# Redesigning a minibinder against a gammaproteobacterial protein

The target was a DNA-binding domain-containing protein from Gammaproteobacteria.

Target sequence: MSGPSLRDSQLAMAGYLRDPAATPPPRGVEQRRLDIYQRLVYNNIEGFISKGFPVLRSLYGDDDWQQLVRGFIQAHRCSTPYFMEISQEFLQYLLQEYQLRDLDPPFMAELAHYEWVELALDVAEESPPPAVQVDDPLAAVPRLSPLAWLLSYRFPVHQIGPRNQPREEGEPTYLVVYRDREERVRFMELNAVTARLVELTRGNSEATGAGLLATLAAETRLESQSLQTFGSQLLARLLECGVLGVSGRPPCEQS

Starting binder: MPFDFNEKDRKKLKKQARKILKKGKMGFSEEIFEELKKALKEDDEDSMLFLFAFTGGFLEPEYLQ

Folding the sequences together gives this model.
Amino acid sequence: MSGPSLRDSQLAMAGYLRDPAATPPPRGVEQRRLDIYQRLVYNNIEGFISKGFPVLRSLYGDDDWQQLVRGFIQAHRCSTPYFMEISQEFLQYLLQEYQLRDLDPPFMAELAHYEWVELALDVAEESPPPAVQVDDPLAAVPRLSPLAWLLSYRFPVHQIGPRNQPREEGEPTYLVVYRDREERVRFMELNAVTARLVELTRGNSEATGAGLLATLAAETRLESQSLQTFGSQLLARLLECGVLGVSGRPPCEQS
Amino acid sequence: MPFDFNEKDRKKLKKQARKILKKGKMGFSEEIFEELKKALKEDDEDSMLFLFAFTGGFLEPEYLQ
């Protein structure tokens, strides 16, 4: 007979909004209003997910997509109170909680991760490394941009869309996804040797380009002279496009 | 139709709703944000309960701990 406390009502409403089909509605709220509320929840969450993962969304029919989003709403406990971070929460759900259905593509989690990286770079507050004139890349101290992500995938996620959906893994796909000096998010596909060179520049504050290439030559058993020549040109291109910056940049004015 | 909350709980519900509205930069969709503004203006306790349960139940679980 006694009415529920505020906390009891809040918990009942929260449970209902997560799974209205399996949860008793909270007392004292008209069904017409509850129908509006649960639609508002779905439409707002689905809208953020579709906007954050447009390629993934394009691979699903409406009903299959709705089932996926409903599963997220029902099962996932968000770690952050912000709608703008729903894409990250959905990615965590796909990586850590979701069990693939037969209709789901095998690359689902990797495609979602790739799309999330593009979004994360687009909104990141860091700045691209400043453009500096580098006369000799071998003498410079190259360092990976804070806006450049070296990624490895089992699927070629940068080529996936409605007309290209690989069903099986291939050779590893290495990508750098980065925001350039014009504030555009771009990618570059790398071979394994180039990917290792880029990895060696992560957090680099002391090793010169020549030093990094010597390390790479030792690791890969490639001829040092050929690697120094090719690597100098590669470092120059990566510095020019903003994948790499220069550590310990000299003062800008001379006497 | 109104909930049978005591006066303390009604005051708490309204305080929670105003706090959520002041956080308007939390990235609410415009539809949810306008619904919150309308609920406060009209003293609509059902909508205030919904908005707190949504934000606390899904987006900010600490309010329901």
């Amino acid at each position: 007979m006694s009415g529920p406390s505020l906390r009891d009502s809040q918990l009942a409403m929260a449970g209902y909004l997560r799974d209205p089909a399996a949860t008793p509605p909270p007392r004292g709220v008209e069904q017409r209003r509850l129908d509006i509320y649960q639609r508002l929840v779905y439409n707002n969450i689905e809208g953020f997910i579709s906007k954050g993962f447009p390629v993934l969304r394009s691979l699903y029919g409406d009903d299959d997509w709705q089932q996926l989003v409903r599963g997220f709403i029902q099962a996932h406990r968000c770690s952050t109170p912000y709608f703008m971070e729903i894409s990250q929460e959905f990615l965590q759900y796909l990586l850590q909680e979701y069990q693939l259905r037969d209709l789901d593509p095998p690359f689902m989690a990797e495609l979602a991760h790739y799309e999330w990286v593009e979004l994360a770079l687009d909104v990141a507050e860091e700045s691209p490394p400043p453009a500096v004139q580098v006369d000799d890349p071998l003498a410079a101290v190259p360092r990976l941009s804070p806006l450049a992500w070296l990624l490895s995938y089992r699927f070629p996620v940068h080529q996936i869309g409605p007309r290209n959906q690989p069903r099986e893994e291939g050779e590893p796909t290495y990508l750098v996804v980065y925001r350039d000096r014009e504030e555009r998010v771009r990618f570059m596909e790398l071979n394994a040797v180039t990917a290792r060179l880029v990895e060696l520049t992560r957090g680099n504050s002391e090793a010169t380009g020549a030093g990094l290439l010597a390390t790479l030559a030792a690791e890969t058993r490639l001829e040092s002279q050929s690697l120094q020549t090719f690597g100098s040109q590669l470092l120059a291109r990566l510095l020019e496009c903003g994948v790499l910056g220069v550590s310990g940049r000299p003062p800008c004015e001379q006497s | 139709m109104p909930f049978d909350f005591n006066e303390k709980d009604r005051k708490k519900l309204k305080k929670q709703a105003r706090k959520i509205l002041k956080k308007g930069k939390m990235g609410f969709s415009e539809e949810i944000f306008e619904e919150l503004k309308k609920a406060l203006k009209e003293d609509d306790e059902d909508s205030m309960l919904f908005l707190f349960a949504f934000t606390g139940g899904f987006l900010e679980p600490e309010y329901l701990q």

All the structures and binding effects described here were predicted by computer, not measured.

## Phenylalanine 54 to asparagine, leucine 59 to glutamate

The binder's Phe54, in its third helix, packed against the target's Val41, Ile45 and Phe83. In the following loop, Leu59 touched target Pro81 and Phe83.

The design ranked lower than the start and yielded no reliable binding pose. Both swaps put polar groups against a greasy surface, which probably cost favorable packing.

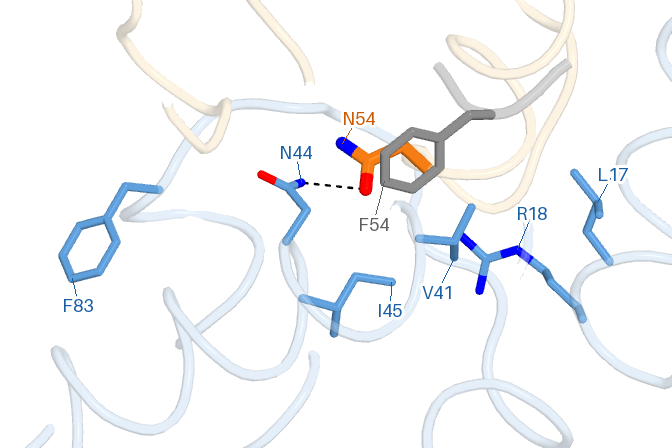
Phenylalanine 54 to asparagine near target Val41, Ile45 and Phe83, with the old side chain gray, the new one orange and target residues blue. In every panel, a dashed line is a polar contact in that particular model; the description keeps to bonds found in a majority of the models.

## Aspartate 44 to serine, phenylalanine 54 to tryptophan

Binder Asp44, in a loop, formed a salt bridge with target Arg33, while Phe54 filled the patch around target Val41.

Predicted binding was weaker, again without a dependable pose. Serine lacks the charge for that bridge, and tryptophan may have been too bulky.

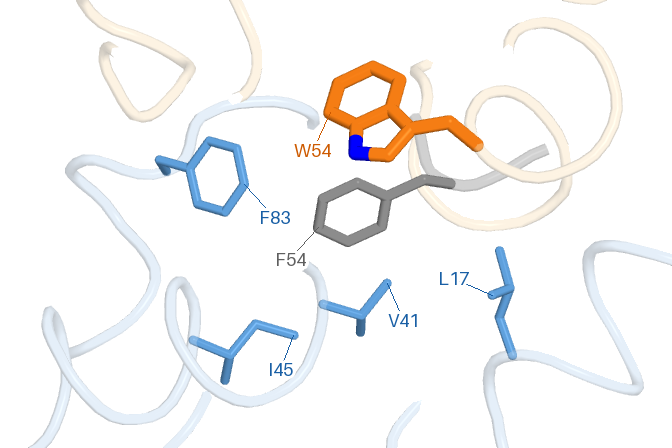
Phenylalanine 54 to tryptophan, overlaid on the earlier design's pose, beside target Val41, Ile45 and Phe83.

## Aspartate 46 to glutamate, glycine 56 to valine, leucine 59 to isoleucine

On the binder's third helix, Asp46 only grazed target Gly28, Val29, Arg33 and Tyr37, and Gly56 had no consistent contact. Leu59 lay against target Pro81 and Phe83.

This design was predicted to bind more tightly and became the running best. Glu46 packed against target Val29, made a salt bridge to Arg33 and hydrogen-bonded to Tyr37. Val56 stayed clear of the target, and Ile59 kept only Pro81. Glutamate's longer reach is an appealing explanation, though no swap was tested alone.

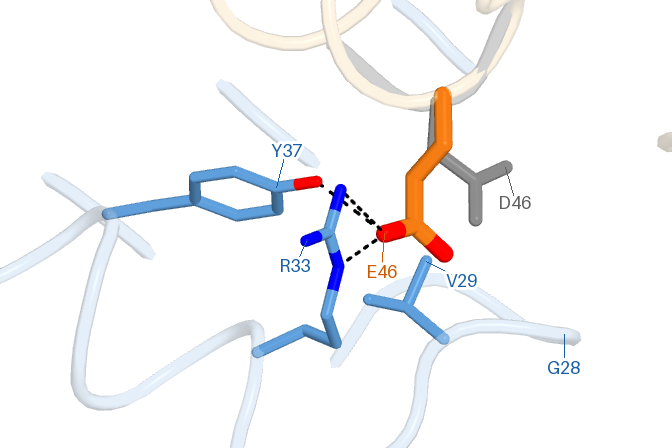
Aspartate 46 to glutamate among target Gly28, Val29, Arg33 and Tyr37.

## Glutamate 46 to tyrosine, phenylalanine 52 to isoleucine

Binder Glu46 held target Arg33 and Tyr37, and Phe52, further along the helix, rested on target Gln10.

The pair ranked far below the running best, and its placement became uncertain. Tyrosine gave up the negative charge that suited the arginine, although losing the ring at 52 may also have hurt.

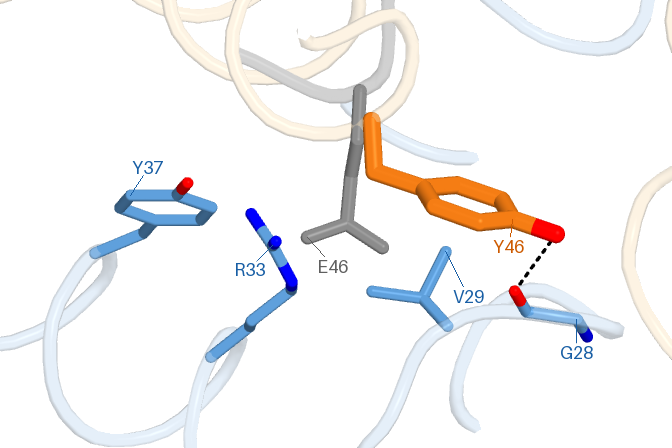
Glutamate 46 to tyrosine near target Val29, Arg33 and Tyr37.

## Phenylalanine 50 to tyrosine, isoleucine 59 to valine

The binder's Phe50 sat among target Leu17, Tyr37, Leu40 and Val41, while Ile59 touched target Pro81.

The design was predicted to bind more weakly. Tyr50 kept the same neighbors, and Val59 added target Cys78 and Thr80, so the contacts offered no clear explanation. Burying a hydroxyl in such nonpolar surroundings may have been costly.

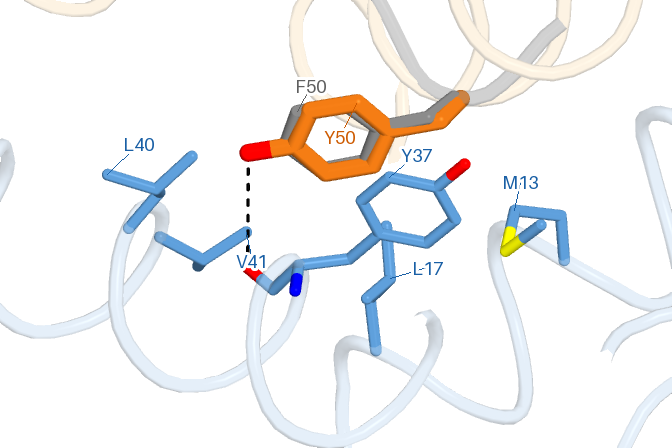
Phenylalanine 50 to tyrosine among target Leu17, Tyr37, Leu40 and Val41.

## Phenylalanine 52 to methionine, alanine 53 to glutamate

These neighbors on the binder's third helix faced a target helix, Phe52 meeting Gln10 and Ala53 meeting Met13 and Ala14.

The ranking fell sharply, and no convincing pose emerged. A long, charged glutamate probably fitted poorly where a methyl group had sat, though methionine's share is unknown.

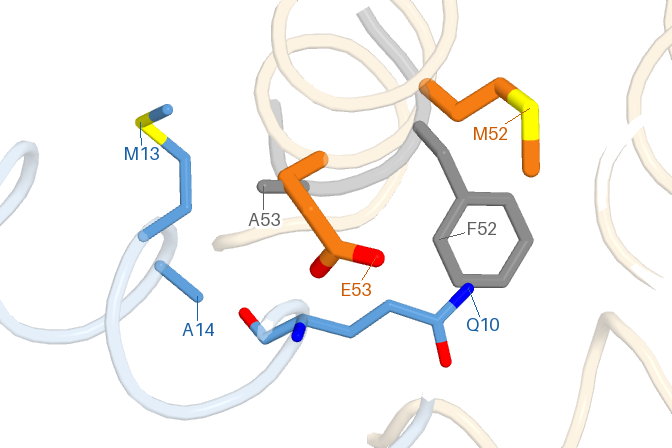
Phenylalanine 52 to methionine and alanine 53 to glutamate, facing target Gln10, Met13 and Ala14.

## Leucine 49 to methionine, phenylalanine 54 to methionine

Binder Leu49, also in that helix, touched target Ser9 and Gln10. Phe54 by now contacted target Val41, Asn44 and Ile45.

This design ranked lower. Met49 preserved leucine's contacts, but Met54 lost target Ile45, and the binder's Asp44 and Ser47 let go of target Arg33. A flexible chain may have filled the space at 54 less well than a flat ring.

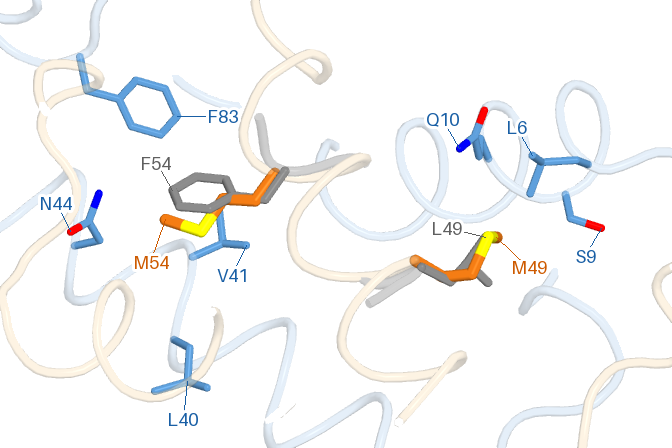
Leucine 49 and phenylalanine 54 to methionine, with target Ser9, Gln10, Val41 and Asn44.

## Methionine 26 to proline

Met26, in the loop after the binder's first helix, leaned on target Tyr82.

Predicted binding was essentially unchanged, and the swap was not kept. Pro26 touched target Phe83 instead, apparently an even trade between aromatic neighbors.

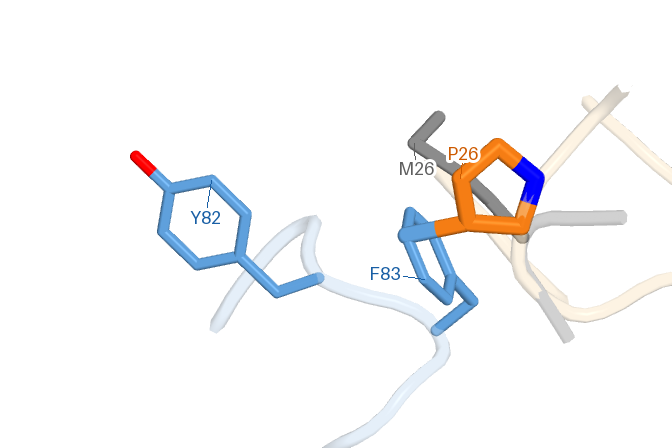
Methionine 26 to proline beside target Tyr82 and Phe83.

## Glycine 24 to leucine, glycine 57 to leucine, glutamate 62 to aspartate

Neither Gly24 in the binder's first helix nor Glu62 in its tail touched the target consistently. Gly57, in the third helix, hydrogen-bonded through its backbone to target Arg18.

Together the swaps were predicted to weaken binding. Leu24 reached target Phe83, Leu57 packed on target Arg18 and Val41, and Asp62 remained out of contact. However, the backbone bond at 57 disappeared, as did one from binder Gly27 to target Asn44. The added packing may not have repaid those losses.

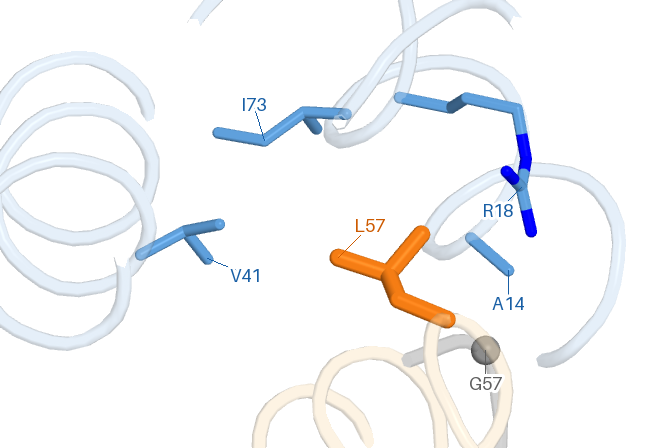
Glycine 57 to leucine near target Ala14, Arg18 and Val41.

## Leucine 49 to valine, glycine 57 to leucine

Binder Leu49 lay against target Ser9 and Gln10, and Gly57 offered only its backbone to target Arg18.

The design ranked higher and took over as the running best. Val49 retained just target Gln10. Leu57 packed on target Ala14, Arg18 and Val41, this time keeping the backbone bond. Leucine plausibly filled space that glycine had left empty, so the previous setback may have come from its companion swaps, though valine could also have helped here.

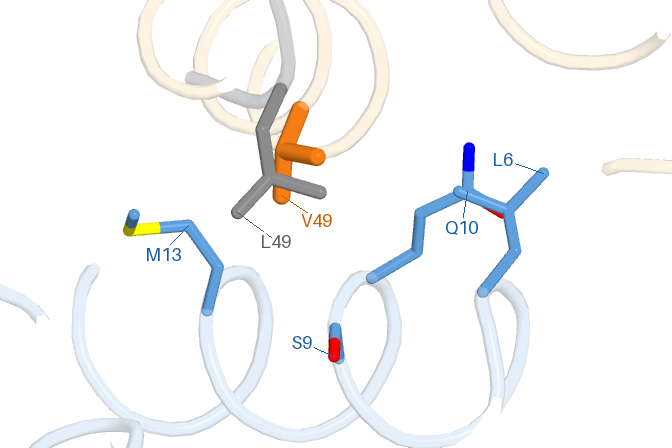
Leucine 49 to valine near target Ser9, Gln10 and Met13.

## Alanine 53 to leucine

The binder's Ala53 nestled against target Met13 and Ala14.

This lone swap was predicted to bind much more weakly, with no trustworthy pose. Since nonpolar leucine fared badly, like the earlier design with glutamate, size was the likely problem. The helices seemed to approach too closely for a large side chain.

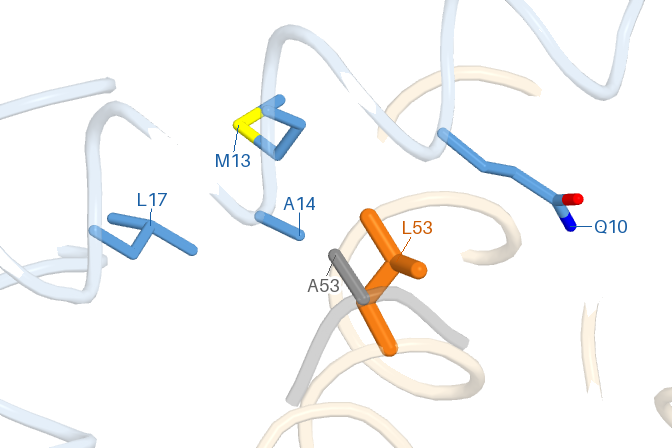
Alanine 53 to leucine opposite target Met13 and Ala14.

## Glycine 27 to isoleucine

Gly27, in the loop between the binder's first two helices, made a backbone hydrogen bond to target Asn44.

Tighter predicted binding made this the running best. Ile27 kept the bond and added packing against target Phe83 and Ile86. The gain belonged to this swap alone, and probably came from covering nonpolar surface that glycine could not reach.

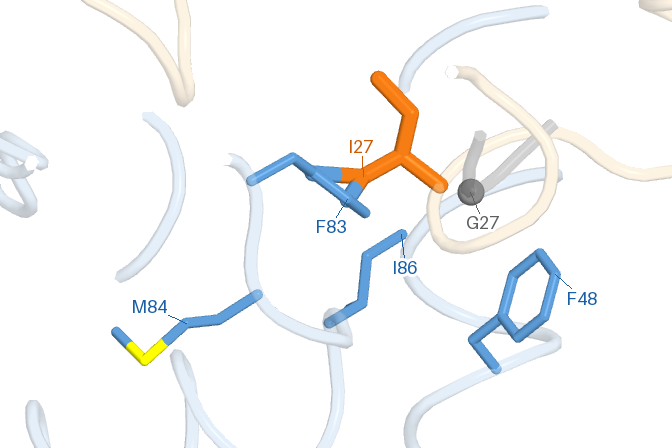
Glycine 27 to isoleucine near target Phe48, Phe83 and Ile86.

## Phenylalanine 3 to tyrosine, lysine 23 to isoleucine

Near the binder's N-terminus, Phe3 touched target Ser9 and Val29. Lys23, in the first helix, had no lasting contact.

The pair ranked higher and was carried forward. Tyr3 kept only target Ser9, Ile23 stayed off the interface, and Ile27 lost target Ile86. These contacts did not explain the gain.

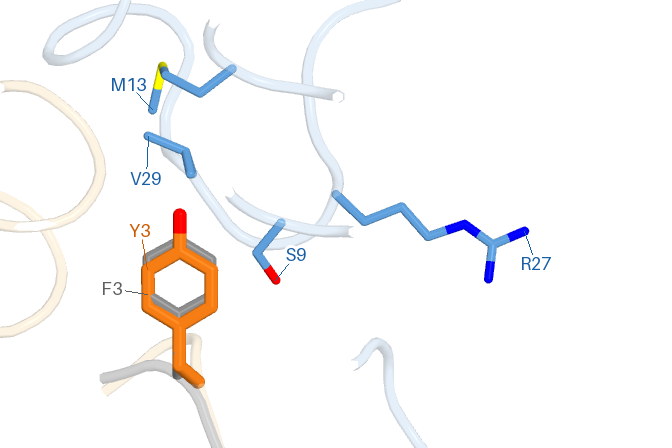
Phenylalanine 3 to tyrosine near target Ser9 and Val29.

## Proline 2 to alanine, glycine 24 to leucine

Binder Pro2 rested on target Gly28, while Gly24 had no regular partner.

Predicted binding dropped steeply. Ala2 hardly reached target Gly28, Leu24 found no stable contact, and Leu57 lost its backbone bond to target Arg18. Both designs containing Leu24 ranked lower and lost that bond, hinting that glycine mattered to the binder's shape, but removing proline may have contributed too.

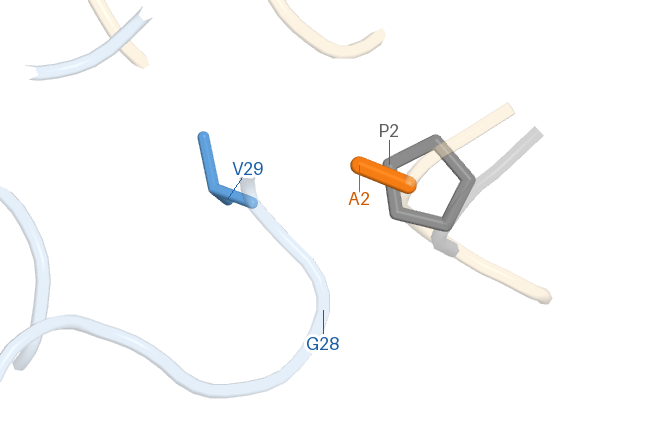
Proline 2 to alanine beside target Gly28 and Val29.

## Leucine 13 to methionine

Leu13, in the binder's first helix, packed against target Leu6.

The design ranked about level with the running best, which stayed in place. Met13 made the same contact, suggesting that either nonpolar side chain could serve.

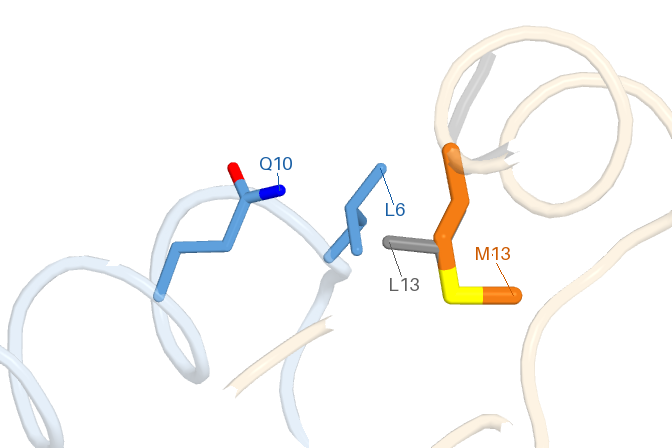
Leucine 13 to methionine near target Leu6 and Gln10.

## Phenylalanine 5 to glutamate, aspartate 9 to isoleucine, methionine 26 to valine

The binder's Phe5, in its opening loop, covered target Ser5, Leu6 and Ser9. Asp9, in the first helix, touched target Leu6 and hydrogen-bonded to its backbone, and Met26 now lay on target Phe83.

This combination ranked far lower. Glu5 lost its hold on the target, Ile9 kept the packing but not the bond, and Val26 still met target Phe83. The looser grip around target Leu6 was the likeliest cause.

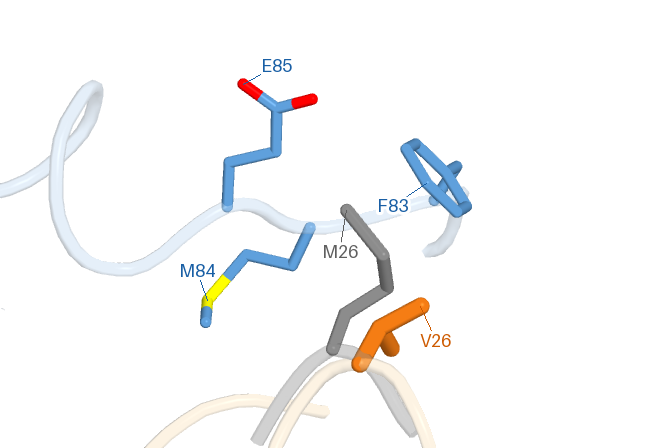
Methionine 26 to valine near target Phe83, Met84 and Glu85.

## What the predictions favor for this target

The best design overall was the one that introduced Tyr3 and Ile23, and it also carried Ile27, Glu46, Val49, Val56, Leu57 and Ile59. It ranked far above the start, with a confidently modelled interface.

Final binder: MPYDFNEKDRKKLKKQARKILKIGKMIFSEEIFEELKKALKEDDEESMVFLFAFTVLFIEPEYLQ

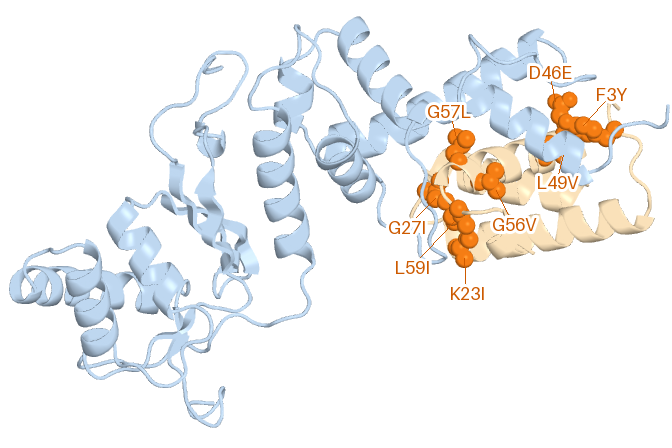
The final complex, with the target pale blue, the binder pale orange and side chains that differ from the start as orange spheres.

The binder's third helix carried much of the modelled interface. The predictions favored phenylalanines at 50 and 54 against the nonpolar surface around target Val41, and a small alanine at 53 opposite target Met13 and Ala14. The better designs also had glutamate at 46 to reach target Arg33 and Tyr37, and leucine at 57 beside target Arg18.

Outside that helix, the predictions favored isoleucine at 27, which covered target Phe83 while keeping its backbone bond to target Asn44. They also supported keeping binder Phe5 and Asp9 around target Leu6. Binder positions 13 and 26 tolerated some nonpolar substitution.

The clearest thing to avoid was bulk at binder position 53. Designs with polar groups at 50 or 54, no negative charge at 46, or leucine at 24 also ranked lower, though each of those swaps was only tested alongside others.